# Substitutions in a minibinder against the SurA PpiC domain

The target was the PpiC domain of the chaperone SurA from Baumannia cicadellinicola subsp. Homalodisca coagulata.

Target sequence: NTTFNLSHMLIPLPEKPSRKQKNEAEALALFLMAQSEKQNDFRELAIKYSTDTQMLNSFSMIGIQHTKLPLILAKHLYGAQKGSVIGPIYSDIGIHILKVHD

Starting binder: SSKAVSKFATELEGLIKEAFENRDDKAGLKKIAKQVDKLIAKASKEAKKSKDAGQIKNIITILRLLRRNLRNLIEEN

Predicted starting complex, target first:
Amino acid sequence: NTTFNLSHMLIPLPEKPSRKQKNEAEALALFLMAQSEKQNDFRELAIKYSTDTQMLNSFSMIGIQHTKLPLILAKHLYGAQKGSVIGPIYSDIGIHILKVHD
Amino acid sequence: SSKAVSKFATELEGLIKEAFENRDDKAGLKKIAKQVDKLIAKASKEAKKSKDAGQIKNIITILRLLRRNLRNLIEEN
Repeated sequence: NTTFNLSHMLIPLPEKPSRKQKNEAEALALFLMAQSEKQNDFRELAIKYSTDTQMLNSFSMIGIQHTKLPLILAKHLYGAQKGSVIGPIYSDIGIHILKVHD
Repeated sequence: SSKAVSKFATELEGLIKEAFENRDDKAGLKKIAKQVDKLIAKASKEAKKSKDAGQIKNIITILRLLRRNLRNLIEEN
């Protein structure tokens, strides 16, 4: 079925984040989405913008089937175009950003 | 046209970067929020008459998320 080449970024948040933690993570998520429009290397972004108190996680998935992704991520890929930056996607572990490559 | 979409996208990118860089500066955030409001209005008018209305509306969606984030950051500080 449909497969994707994806980059994934996670801005971690605890299950019950403070308002400040949420608001700053949202600001960072929007910022990373803007950077991702012209930058494909999410590992480089994670390295550049991680801090001692905010470790960003990044990871690439090549040829991943839609059905192999958690539903919270998979539902945002329906109809997604090549080159799309998708997010912010909120979950109980933080905020996710995806980029569809090919 | 794709030039209008590109111009709005560039302005959105700039406002996002400024908001992040000034996230601890309440007065700066208020100025950026006013700029975001103006850009939403401009993009909304263009979306009503543009062949690229869908792309402009996607930009407006992100502008509205930024506006909400700005409001929340202002209220925290």

All structures and binding outcomes described here were predicted by computation, and none was measured.

## 1. Thr10 to Asp

The first mutant changed Thr10 to Asp in binder helix 1, where the threonine had no consistent contact with the target. This was predicted to weaken binding greatly. The mutant could not be placed reliably on the target, so its contacts offered no explanation, and the starting design was retained.

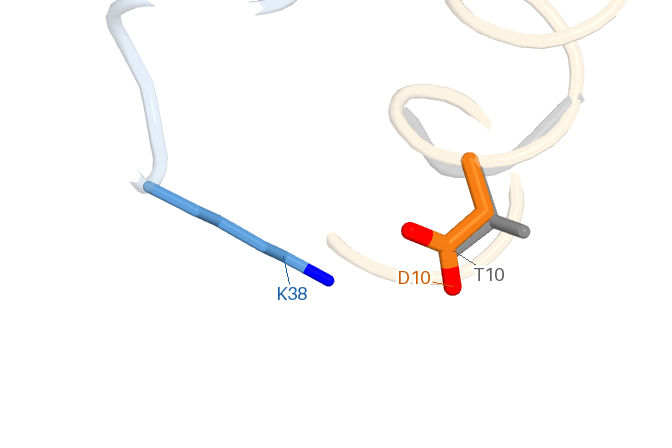
Thr10 to Asp near target Lys38, overlaid on the earlier pose, with the old side chain gray, the new one orange and the target residue blue. The close-ups each come from a single predicted structure, whose polar contacts are dashed; a bond that most other predictions lack is treated as absent in the text.

## 2. Asn69 to Leu

Asn69, in binder helix 3, hydrogen-bonded to the backbone of target Asn23 and lay against Glu26, Ala27 and Leu30. The leucine mutant was expected to be a stronger binder and became the best design so far.

Leu69 rested on target Asn23 and Ala27, and the binder shifted. Its Ala9, Leu12 and Glu13 now reached target Lys38, Ala34 and Phe31, respectively, while its Phe20 left target Ala27, Leu28 and Phe31. A nonpolar side chain probably suited the surface around Ala27, though the reseating of helix 1 may have mattered as much.

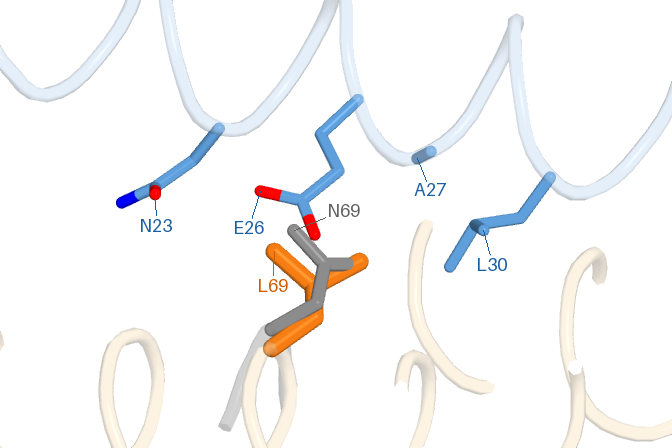
Asn69 to Leu, with target Asn23, Glu26, Ala27 and Leu30.

## 3. Asn72 to Leu and Glu76 to Arg

Near the end of helix 3, binder Asn72 grazed target Asn23, while Glu76 hydrogen-bonded to that residue and leaned on target Arg19. With both replaced, the design was far less likely to bind, by the model, and the pair was dropped. No dependable pose emerged. Arg76 may have been repelled by target Arg19 and Lys20, but neither substitution was tested alone.

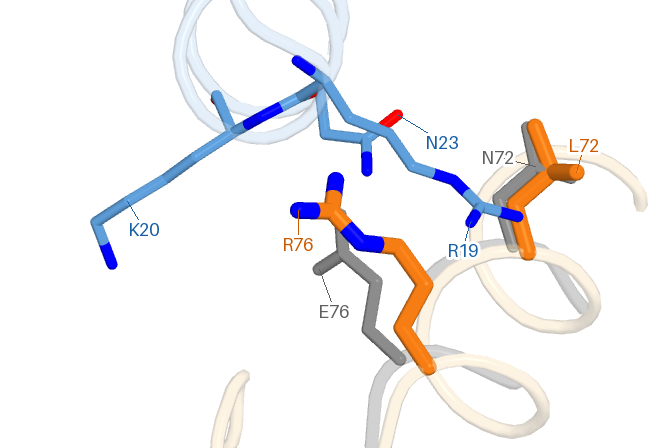
Asn72 to Leu and Glu76 to Arg, overlaid on the earlier pose, with target Arg19, Lys20 and Asn23.

## 4. Glu76 to Tyr

Binder Glu76, the partner of target Arg19 and Asn23, was next changed by itself. Predicted binding stayed about the same, and the glutamate was kept. Tyr76 still lay against Arg19 but made no hydrogen bond to Asn23, suggesting that the bond was dispensable or that the ring made up for it.

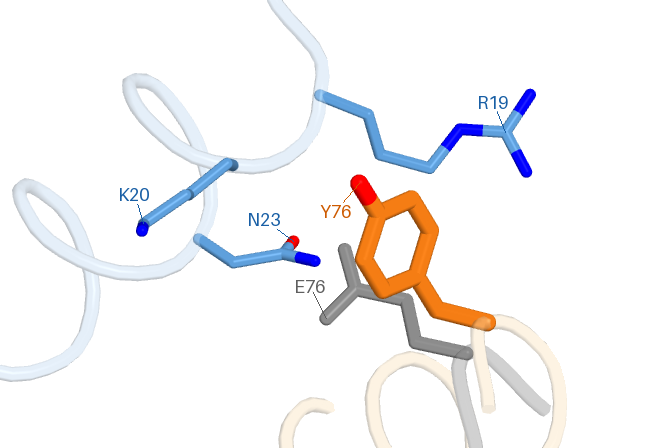
Glu76 to Tyr, with target Arg19, Lys20 and Asn23.

## 5. Gln55 to Asn and Glu76 to Trp

This mutant shortened binder Gln55, which only brushed target Glu37, and put tryptophan where Glu76 met target Arg19 and Asn23. It was expected to be a much weaker binder and was set aside. The model found no convincing placement. The indole may have been too bulky, but the change at position 55 could also have been responsible.

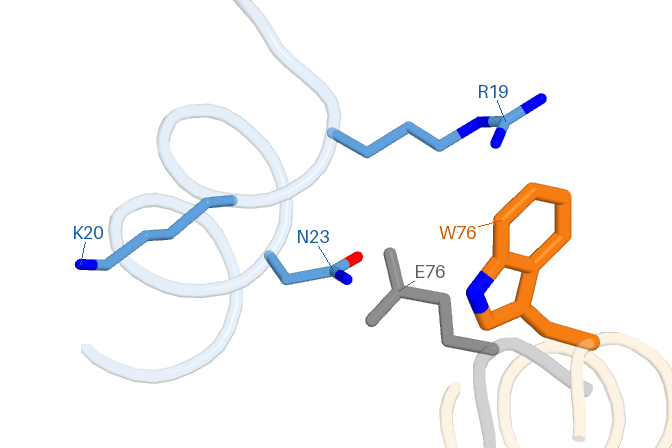
Glu76 to Trp, with target Arg19, Lys20 and Asn23.

## 6. Ile62 to Thr

Ile62 sat in the middle of binder helix 3, against target Leu30 and Met33. Threonine there was predicted to weaken binding sharply, so the isoleucine stayed. Thr62 held no lasting contact with the target. Being smaller and more polar, it probably could not cover this hydrophobic patch.

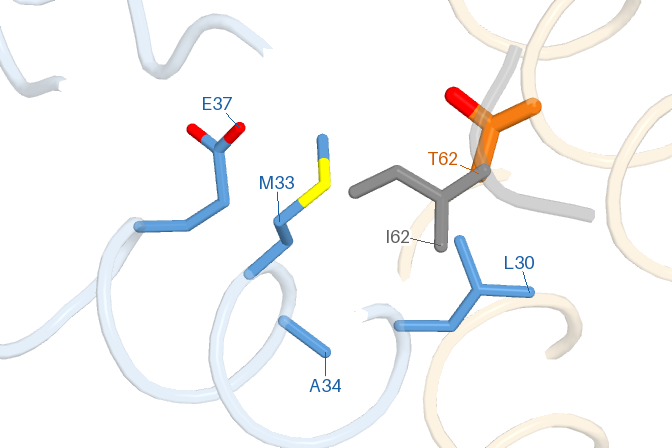
Ile62 to Thr, with target Leu30, Met33, Ala34 and Glu37.

## 7. Asn58 to Arg

One turn earlier, binder Asn58 scarcely reached target Glu37. Replacing it with arginine was predicted to strengthen binding, and Arg58 joined Leu69 in the best design so far. The arginine lay along target Glu37 and Ser84 and formed a salt bridge with Glu37. Its length and positive charge apparently turned a marginal contact into a useful one.

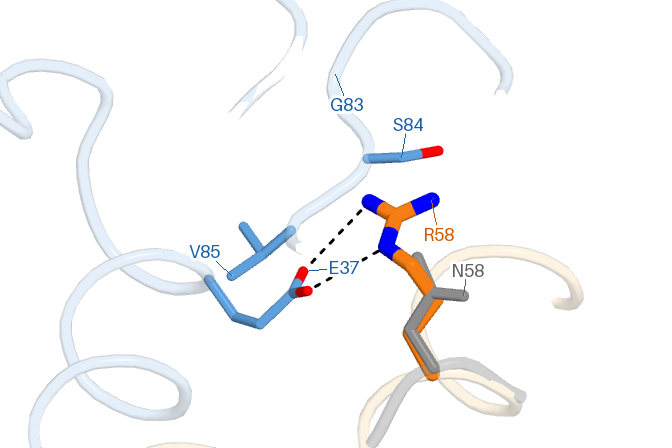
Asn58 to Arg, with target Glu37, Gly83, Ser84 and Val85.

## 8. Ala9 to Ile

Ala9 of binder helix 1 touched target Lys38. With isoleucine, the design was about as likely to bind, by the model, and the substitution was not adopted. Ile9 reached both Glu37 and Lys38 of the target, and binder Gln55 gained hydrogen bonds to Glu37. Binder Thr10, however, lost its hydrogen bond to Lys38, so the changes may have cancelled.

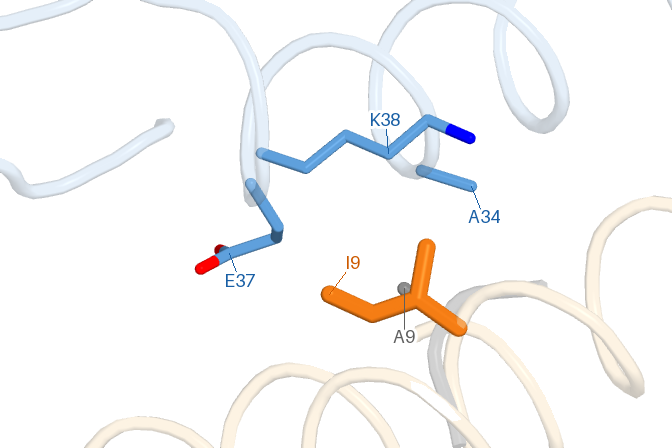
Ala9 to Ile, with target Ala34, Glu37 and Lys38.

## 9. Glu13 to Leu

Binder Glu13 lay across target Phe31, Gln35 and Lys38, with a hydrogen bond to Gln35 and a salt bridge to Lys38. Leucine brought a large drop in predicted binding and was rejected. It fitted against target Phe31, Ala34 and Gln35 but could make neither polar interaction, which was the likely cost.

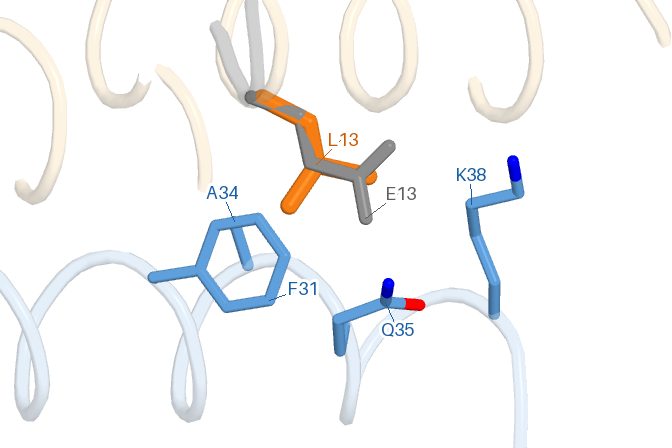
Glu13 to Leu, with target Phe31, Ala34, Gln35 and Lys38.

## 10. Ser6 to Thr and Leu69 to Asp

Binder Ser6 made glancing contact with target Lys38, and Leu69 covered target Asn23 and Ala27. The double mutant was much less likely to bind, by the model, and went no further. Its position on the target was uncertain. Burying a carboxylate beside target Ala27, near the acidic Glu26, was a plausible cause, although a contribution from Thr6 could not be excluded.

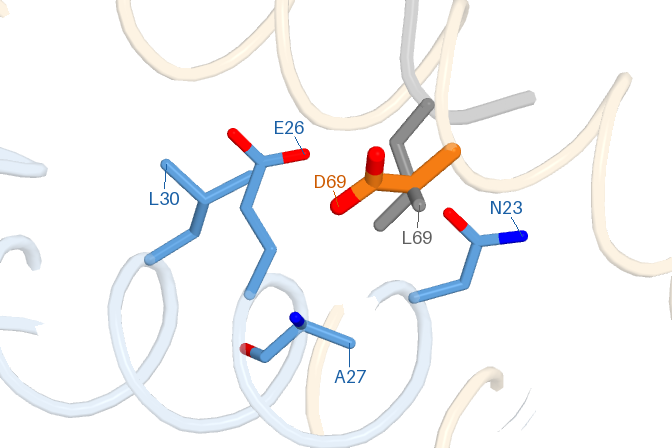
Leu69 to Asp, with target Asn23, Glu26, Ala27 and Leu30.

## 11. Glu13 to Tyr

Here tyrosine replaced binder Glu13, the polar partner of target Gln35 and Lys38. A far weaker binder was expected, and Glu13 remained. Tyr13 lay against target Ala34 and Glu37 instead, while binder Ala9 and Thr10 also lost hold of Lys38. New contacts from binder Ile16 and Phe20 apparently could not offset the loss of this polar network.

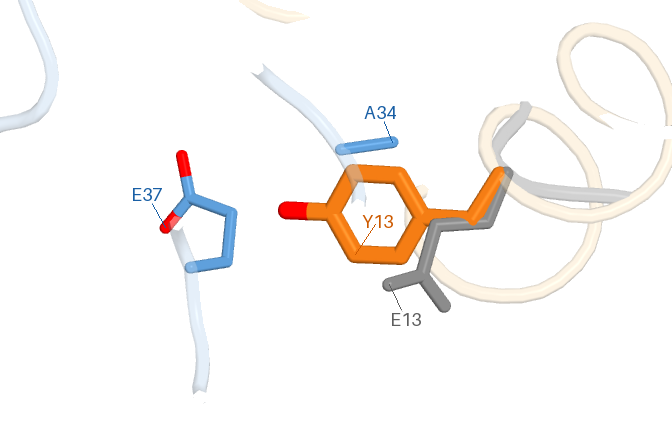
Glu13 to Tyr, with the earlier binder overlaid on the new pose beside target Ala34 and Glu37.

## 12. Glu13 to Phe

Phenylalanine was also tried where binder Glu13 met target Phe31, Gln35 and Lys38. It was predicted to weaken binding greatly and was discarded. The binder moved, putting the ring on target Ala34 and Glu37 and separating binder Ala9 and Thr10 from Lys38. All three uncharged replacements thus pointed to the value of the glutamate's salt bridge and hydrogen bond.

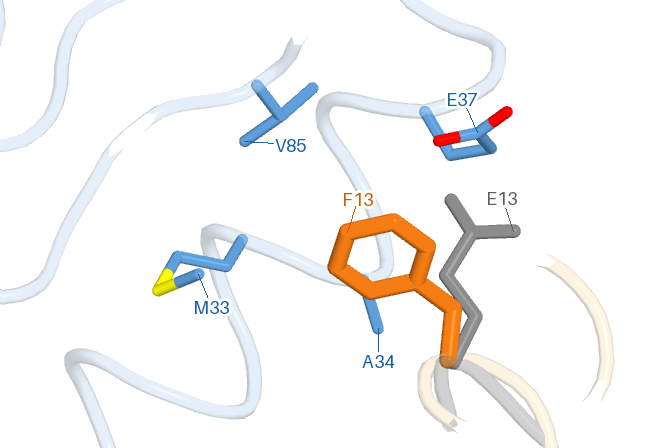
Glu13 to Phe, with the earlier binder overlaid on the new pose beside target Met33, Ala34, Glu37 and Val85.

## 13. Ile59 to His

Ile59 of binder helix 3 only skimmed target Glu37. The histidine mutant was expected to be a weaker binder and was not kept. His59 had no stable target contact, yet helix 1 was affected: Ala9, Thr10 and Leu12 lost contacts as Ile16 and Phe20 gained some. The effect may have been indirect, through the way the binder's helices sat together.

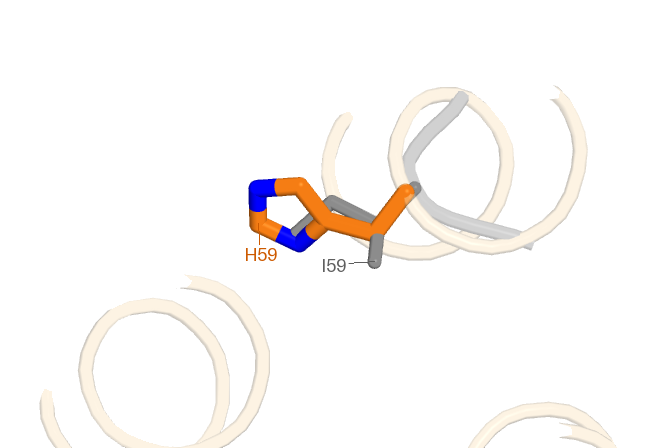
Ile59 to His, with the earlier binder overlaid on the new pose and no target residue near enough to draw.

## 14. Phe20 to Trp

Phe20, late in binder helix 1, rested on target Glu24. Tryptophan left predicted binding essentially unchanged, so the best design so far stood. The larger ring touched target Asn23, Glu24 and Ala27, but binder Arg23 lost its packing and salt bridge with Glu24, perhaps an even trade.

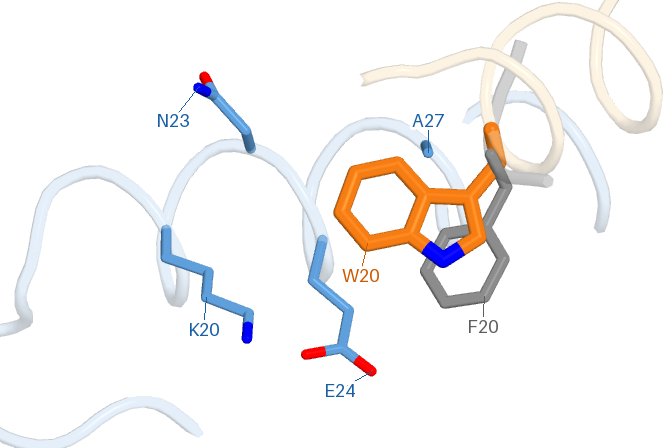
Phe20 to Trp, with target Lys20, Asn23, Glu24 and Ala27.

## 15. Leu69 to Tyr and Leu73 to Phe

Both binder leucines contacted target Asn23, and Leu69 also met target Ala27. Making them aromatic left the design far less likely to bind, by the model, and both leucines were retained. Phe73 still lay on Asn23, whereas Tyr69 only brushed target Asn23, Glu26 and Ala27. This suggested a poor fit at position 69, though the two effects were not separated.

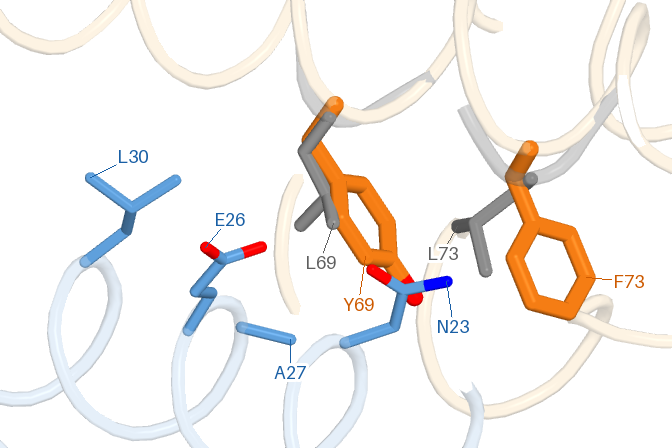
Leu69 to Tyr and Leu73 to Phe, with target Asn23, Glu26, Ala27 and Leu30.

## 16. Ile16 to Ser

Ile16 of binder helix 1 nestled among target Ala27, Leu30 and Phe31. Serine was predicted to weaken binding severely and was not carried forward. It reached only Phe31, and binder Arg58 and Ile62 lost their packing against target Glu37 and Leu30, respectively. The isoleucine's hydrophobic bulk probably helped seat both helices.

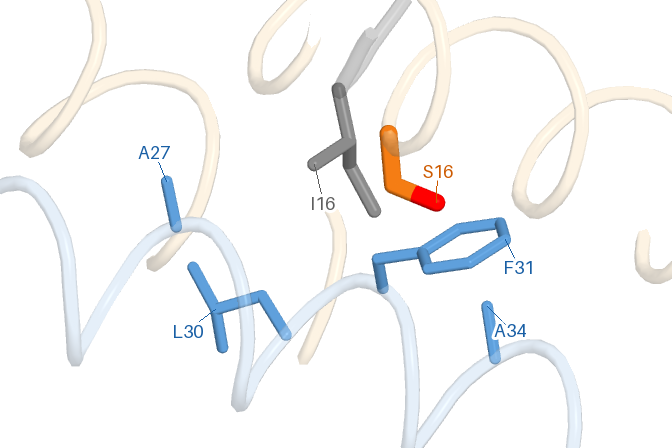
Ile16 to Ser, with target Ala27, Leu30, Phe31 and Ala34.

## 17. Phe20 to Met and Leu65 to Arg

Binder Phe20 lay against target Glu24, and Leu65, in helix 3, against target Leu30. Together the substitutions were predicted to strengthen binding, and both were kept.

Met20 touched target Glu24 and Ala27, and Arg65 extended from target Leu30 to Pro88, while binder Arg23 lost its packing against Glu24. The flexible methionine may have fitted better, and the arginine's aliphatic stem may have stood in for leucine with added reach. Neither could be credited alone.

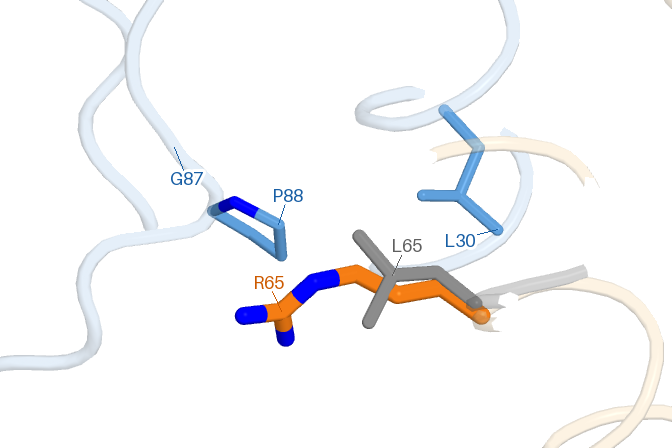
Leu65 to Arg, with target Leu30, Gly87 and Pro88.

## What this target wants from a binder

The best design overall carried Phe20 to Met, Asn58 to Arg, Leu65 to Arg and Asn69 to Leu. It had a confidently modelled interface and was expected to be a much stronger binder than the starting design.

Final binder: SSKAVSKFATELEGLIKEAMENRDDKAGLKKIAKQVDKLIAKASKEAKKSKDAGQIKRIITILRRLRRLLRNLIEEN

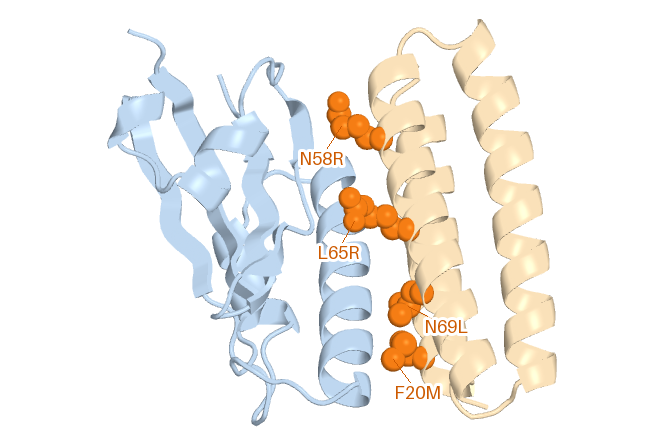
The final complex, with the target pale blue, the binder pale orange and the side chains that differ from the start as orange spheres.

The predictions favored an aliphatic center, with binder Ile16, Ile62 and Leu69 together covering Ala27, Leu30, Phe31 and Met33 on the target's helix. Beside it they favored complementary charges: binder Glu13 for target Lys38 and Gln35, and binder Arg58 for target Glu37. The long, flexible Met20 and Arg65 were favored as a pair, while Ile9, Trp20 and Tyr76 were each tolerated in the binder without gain.

The predictions argued against small polar residues at binder positions 16 and 62, and against leucine or aromatic residues at 13. Aspartate and tyrosine at 69 also looked unfavorable, though each was seen only in a double mutant. Even positions with little direct contact called for care, since Thr10 to Asp and Ile59 to His both lowered predicted binding.